Substitutions in a nanobody against Deinococcus YqeK

The target was the bis(5'-nucleosyl)-tetraphosphatase (symmetrical) YqeK from Deinococcus.

Target sequence: MGMDGAAWLAALQRDFPPSGTLAADVDALFAAHGREVTREHVPRVAHEALGLAQRFGVDPLAAQTAALLHDVGGIVSGARMPALCGGLGVPIVPEERQVPMLLHAKLSVVLARELYGVTDTGVLQAVRFHTTLHARPTPLDRVVFLADKLEWDQGGVPPTTPIC

Starting nanobody, numbered sequentially along the chain: QVQLQESGGGLVQAGDSLRLSCAASGRTSRIAGMGWFRQAPGKEREFVAGIGGLLGRAHYADFVKGRFTISRDNVKNTVYLQMNSLKPEDTAVYYCAAQEEFFSLTDENEYDYWGQGTQVTVSS

Folding the sequences together gives this model.
Amino acid sequence: MGMDGAAWLAALQRDFPPSGTLAADVDALFAAHGREVTREHVPRVAHEALGLAQRFGVDPLAAQTAALLHDVGGIVSGARMPALCGGLGVPIVPEERQVPMLLHAKLSVVLARELYGVTDTGVLQAVRFHTTLHARPTPLDRVVFLADKLEWDQGGVPPTTPIC
Amino acid sequence: QVQLQESGGGLVQAGDSLRLSCAASGRTSRIAGMGWFRQAPGKEREFVAGIGGLLGRAHYADFVKGRFTISRDNVKNTVYLQMNSLKPEDTAVYYCAAQEEFFSLTDENEYDYWGQGTQVTVSS
Repeated sequence: MGMDGAAWLAALQRDFPPSGTLAADVDALFAAHGREVTREHVPRVAHEALGLAQRFGVDPLAAQTAALLHDVGGIVSGARMPALCGGLGVPIVPEERQVPMLLHAKLSVVLARELYGVTDTGVLQAVRFHTTLHARPTPLDRVVFLADKLEWDQGGVPPTTPIC
Repeated sequence: QVQLQESGGGLVQAGDSLRLSCAASGRTSRIAGMGWFRQAPGKEREFVAGIGGLLGRAHYADFVKGRFTISRDNVKNTVYLQMNSLKPEDTAVYYCAAQEEFFSLTDENEYDYWGQGTQVTVSS
């Protein structure tokens, strides 16, 4: 296959084995792939998600886990995402062919489940839909979506409400 | 599309072992994960075990408690459920399922293809 998805994941598992400290694992992964902007973004999203989860009665560990993992698919460049998805058997819809960076959410779910062993349906769903909410978002989906949006939109200015 | 064929069910006594098999055919390169579910008469179908399509990471329902093992033969496109120390409460129709997307292995609604089921009956 042009992009061997199983070999790609096996190499990641070999070179970046999960240590049991997810925040450190994700940080190392972004650093090794030169993703310095995302590397700084993700811990701030996790901080926001933790605060929102505590405030709104959502499981803080689930929110933190989803926030830490929401962008790990971004270690793959946008130009390479379609070929890698093809090799992994990940479906690509027409909108994602037009804007390949949308595939980072699907690749983040693959890494969360296959590399990091995440089994929580809510966490995987929150990662999958962190860029755009689906029709029936859970409270966890909303927390992660909002934390991500607030971090990108802040520009150094605190949000006026937790919901925006 | 994917077709799934279960085999290996039957009647056994409490304490016995069985090995269920699920052979996948068709567009098997689109399989992101596979799982086993079961349904006893009058009960809802419940997750038993699942296995990821790339690294083969296994996940089990709590009631399994180490008695069952899911495994995969990538050459044969076959997934197995080794069931040891069977109990009468394990009596159910066991279904193999496959999903096209890398999503929750434990949520039956995330599975696109289902086998016809194989009966497992455990007598005391």

All structures and changes in binding described here came from prediction, not measurement.

Round 1 tried S104→I in the nanobody's CDR3, and the calculation strongly disfavored it. Serine had packed against the target's T121 and hydrogen-bonded to it, whereas the variant could not be placed reliably on the target. Isoleucine is bulkier and has no hydroxyl, so this spot probably suits a small polar side chain.

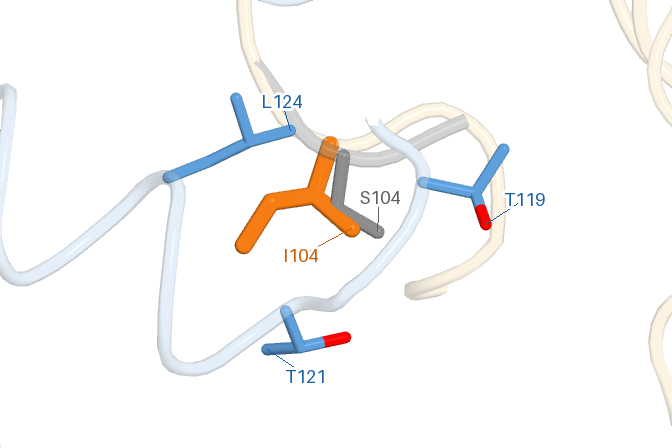
S104→I near target T119, T121 and L124, with the old side chain in gray, the new one in orange and target residues in blue. Here and below, any dashes link polar atoms that lie close in one sampled model; the text follows the consensus of the predictions, so the two can differ.

In round 2, the CDR3 pair E101→D/T106→P gave a much poorer predicted binder. E101 had rested against target P91, while T106 only grazed target T119 and T121. No dependable model of the complex emerged. Aspartate shortens the side chain's reach and proline restricts the backbone, but their effects could not be separated.

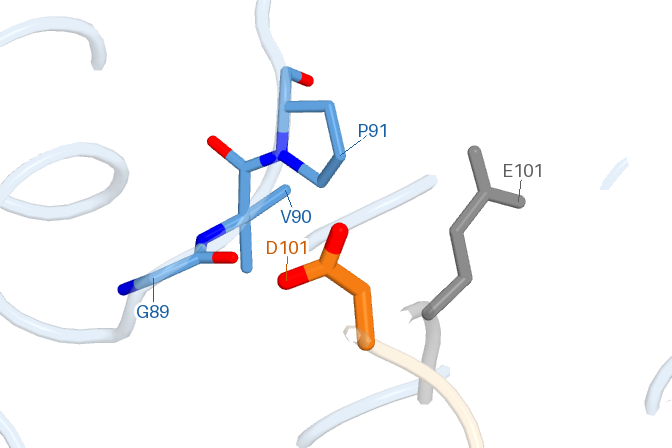
E101→D, laid onto the earlier design's pose, near target G89, V90 and P91.

Round 3 combined E101→V/L105→Q, also in CDR3, and was heavily disfavored by the calculation. Valine removed the charge beside target P91, and glutamine put a polar amide where leucine had packed against target R113. With the variant's placement uncertain, either could have been responsible.

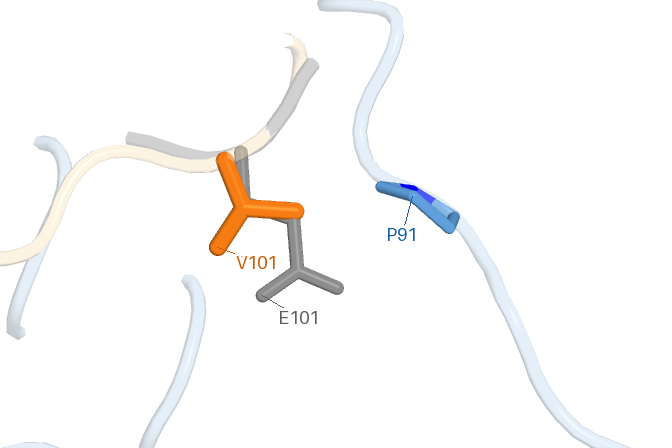
E101→V, laid onto the earlier design's pose, near target P91.

Round 4 paired substitutions in CDR1 and CDR2, A32→Y/G52→N, producing a far poorer predicted binder. The backbone of A32 had hydrogen-bonded to target R113, and G52 lay at the margin of target R113 and E114. Enlarging these small residues may have crowded the approach to that helix, though there was no reliable structure to confirm it.

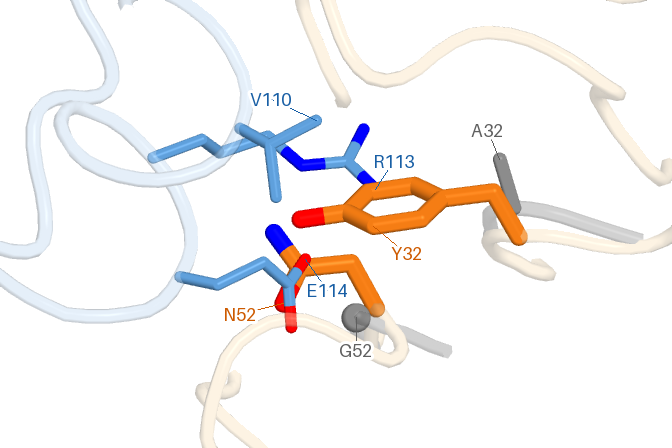
A32→Y/G52→N, laid onto the earlier design's pose, near target V110, R113 and E114.

The calculation strongly disfavored round 5's L54→T/F103→L. In CDR2, L54 had packed against target A6, L9, L88 and E114; in CDR3, F103 had covered target L124, Q125 and R128. Their backbones hydrogen-bonded to target E114 and R113, respectively. Both replacements offered less nonpolar surface, which may explain why no convincing complex was found.

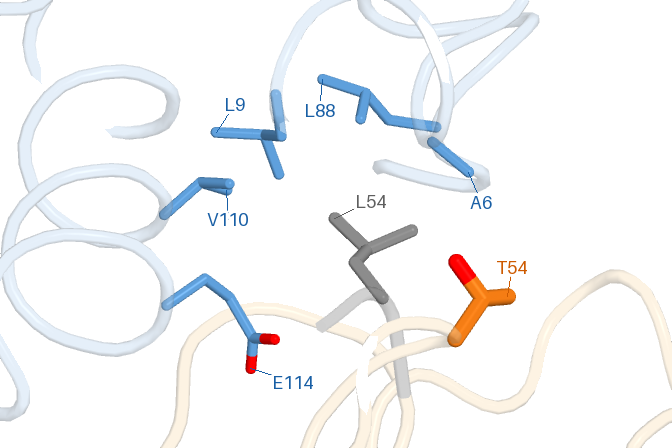
L54→T, laid onto the earlier design's pose, near target A6, L9, L88, V110 and E114.

Round 6, F102→L/T106→I in CDR3, yielded a poorer predicted binder. The F102 ring had lain against target V90, V110, R113 and E114, whereas T106 made little contact. Leucine might fill that broad site less well, but the variant's position was uncertain and neither substitution was tested alone.

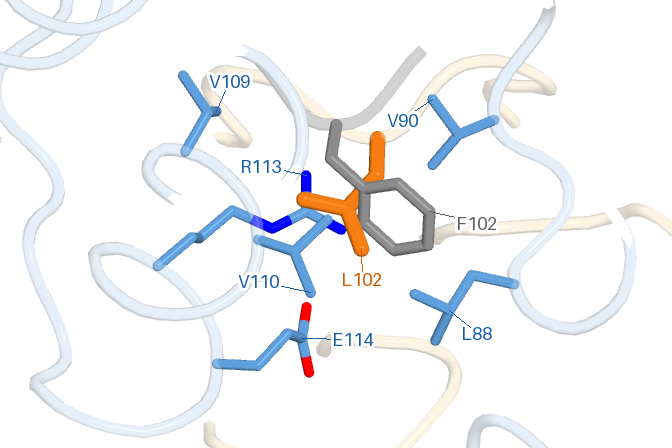
F102→L near target L88, V90, V109, V110, R113 and E114.

Round 7 made the CDR1 substitution G33→P, which the calculation disfavored by a wide margin. Glycine had only brushed target R113, and the variant gave no trustworthy model. Proline removes a backbone NH and limits backbone angles, so it may have disturbed the neighboring A32 and its bond to target R113.

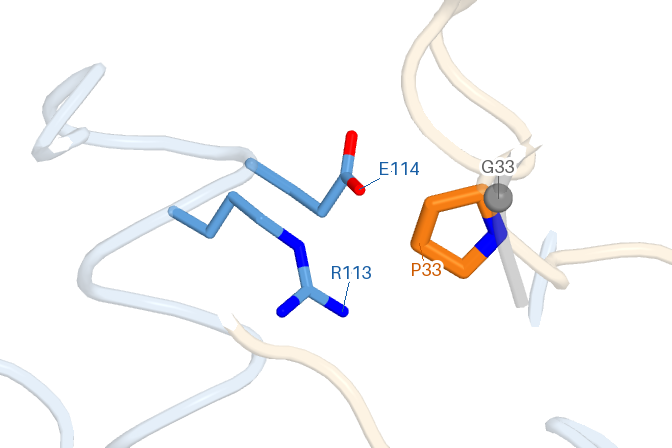
G33→P near target R113 and E114.

With F103→Y/T106→I, round 8 produced a better predicted binder. Tyrosine kept the backbone hydrogen bond to target R113 and the packing on R128, and met target V109 in place of L124 and Q125. Isoleucine packed against target T119, which threonine had merely skimmed. Keeping a ring while adding nonpolar surface nearby plausibly helped, although neither substitution could be credited alone. Both were carried forward in the best design so far.

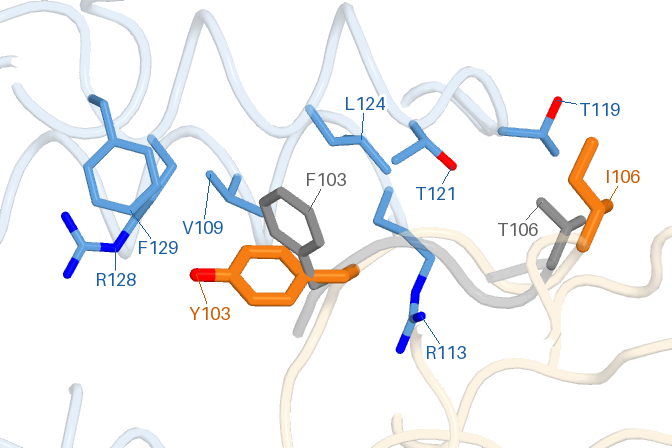
F103→Y/T106→I near target V109, R113, T119, T121, L124, R128 and F129.

Round 9 introduced E110→Y into that design's CDR3, and the result was a much poorer predicted binder. The glutamate had scarcely reached target T121, and the variant could not be positioned with confidence. So slight a contact did not explain the loss; the glutamate may instead have supported the loop's shape.

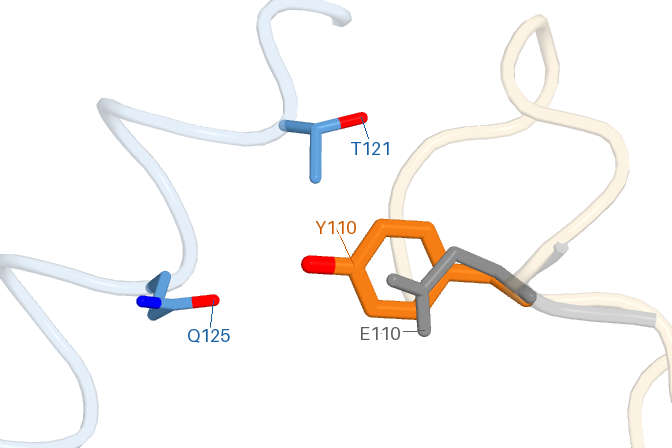
Nanobody E110→Y, laid onto the earlier design's pose, near target T121 and Q125.

In round 10, G53→Q in CDR2 was neither favored nor disfavored by the calculation. Glycine had been on the fringe of target R113 and E114, and glutamine only grazed E114, while the nanobody's L55 lost its packing on target Q13. There seemed to be room for a longer side chain here, but glutamine was not retained.

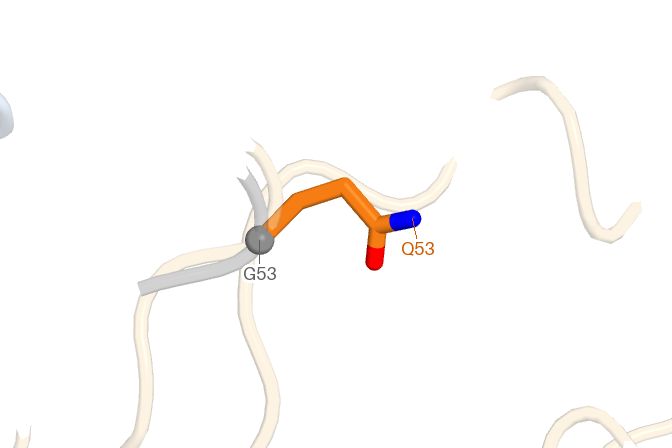
G53→Q, with no target residue close enough to be drawn.

Round 11 tested G53→R/L54→F, and the calculation favored the pair. R53 gained a hydrogen bond to target E114 through its backbone, rather than a salt bridge. F54 preserved leucine's packing on target A6, L9, L88 and E114 and its backbone bond to E114, although nanobody L55 lost a contact with target A10. The larger ring may have filled this mostly nonpolar patch better, but its share of the gain was unknown. Both substitutions joined the best design so far.

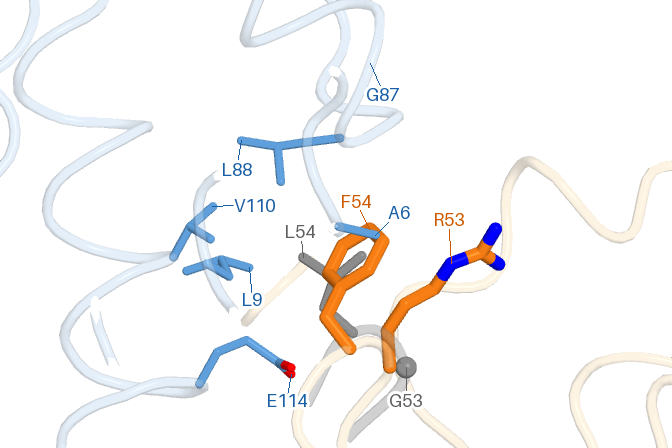
G53→R/L54→F near target A6, L9, G87, L88, V110 and E114.

Round 12's E101→G made a better predicted binder and was kept. By then E101 only brushed target R113, as did the glycine replacing it, and nanobody R53 lost its backbone bond to target E114. The contacts therefore did not explain the gain. Glycine may have let CDR3 bend in a way that glutamate, aspartate and valine resist, though the latter two were tried only in pairs and in the starting design.

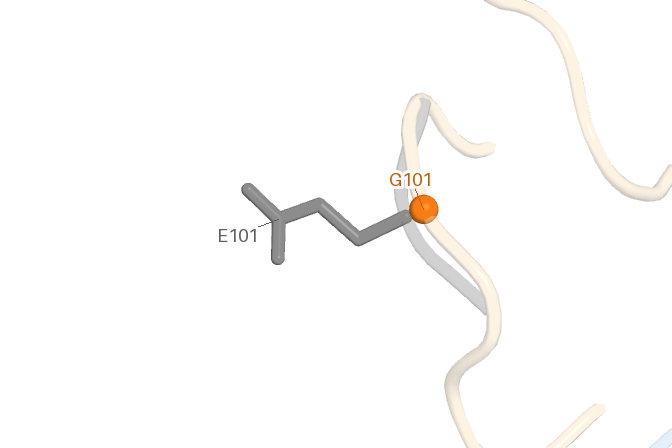
E101→G, with no target residue close enough to be drawn.

In round 13, L55→V/L105→V was sharply disfavored relative to the best design so far. L55 had packed against target L9, Q13, E114 and L115; valine kept its backbone bond to E114 but lost L9 and L115. Nanobody R57 also lost its hydrogen bond to the target's E114 backbone and its packing on G117. V105 still met target R113, as leucine had. New packing of nanobody R30 on target P91 and nanobody S104 on target T119 evidently did not compensate.

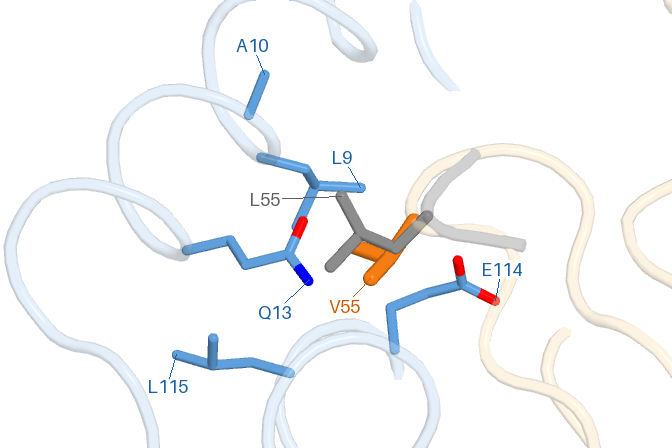
L55→V near target L9, A10, Q13, E114 and L115.

A far poorer predicted binder came from round 14's F54→I/I106→S. Isoleucine at 54 retained target A6 and L9 and the backbone bond to E114, but no longer reached L88. Serine at 106 gave up the packing on target T119 for a glancing contact. Both smaller side chains lost packing, and either or both could have caused the decline.

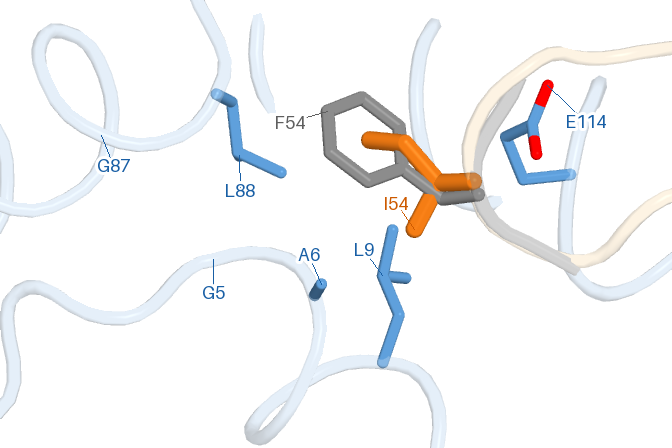
F54→I near target G5, A6, L9, G87, L88 and E114.

Round 15 examined L55→V by itself, and the calculation disfavored it. Valine again lost target L9 and L115, and nanobody R57 again lost its bond to the target's E114 backbone and its contact with G117. Leucine's extra length thus seemed to matter both directly and through R57. The drop was smaller than in round 13, suggesting that L105→V had carried its own cost despite keeping its contact.

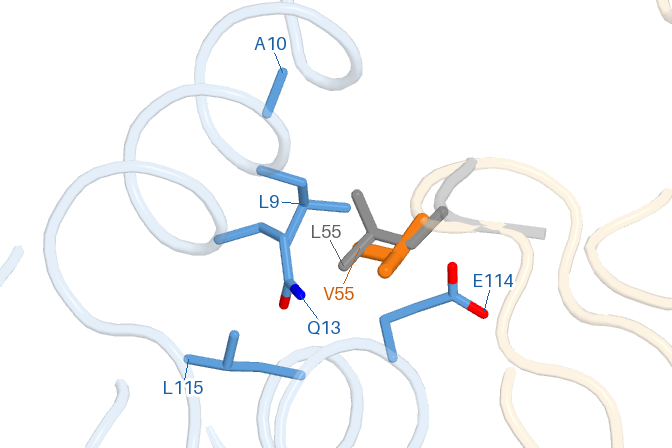
L55→V near target L9, A10, Q13, E114 and L115.

The best design overall was that of round 12, carrying G53→R/L54→F/E101→G/F103→Y/T106→I. It was a far better predicted binder than the start, with a confidently modelled interface.

Final sequence: QVQLQESGGGLVQAGDSLRLSCAASGRTSRIAGMGWFRQAPGKEREFVAGIGRFLGRAHYADFVKGRFTISRDNVKNTVYLQMNSLKPEDTAVYYCAAQEGFYSLIDENEYDYWGQGTQVTVSS

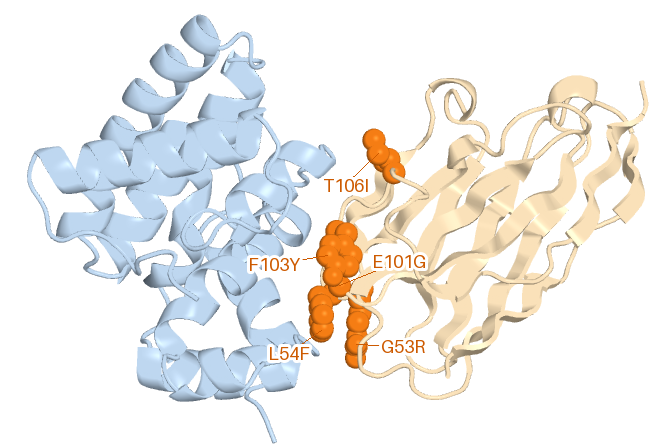
The whole final complex, with the target pale blue, the nanobody pale orange and the side chains that differ from the start as orange spheres.

The predictions favored a nanobody anchored on the target's R113 and E114. In the final model, target R113 hydrogen-bonded to nanobody Q99 and the backbones of A32 and Y103, while target E114 bonded to the backbones of F54 and L55. Nanobody R57 bonded to the target backbone at E114 and L115.

Around this polar center, the calculation favored large nonpolar side chains on the nanobody: phenylalanine at 54 against target A6, L9 and L88, leucine at 55 reaching target L9 and L115, phenylalanine at 102 over target L88, V90 and V110, and leucine at 105 against target R113. Beside target T119 and T121, it favored a small hydrogen-bonding serine at 104. The best design also had glycine at 101, an aromatic ring at 103 and isoleucine at 106. Evidence for 54, 102, 103, 105 and 106 came only from paired substitutions and was less certain.

The predictions argued against shortening these nonpolar side chains, and against isoleucine at nanobody position 104, proline at 33, tyrosine at 110 or enlarging 32 and 52 together. Light contact did not guarantee freedom to substitute: position 53 accepted long side chains, while 33 and 110 did not accept the replacements tried.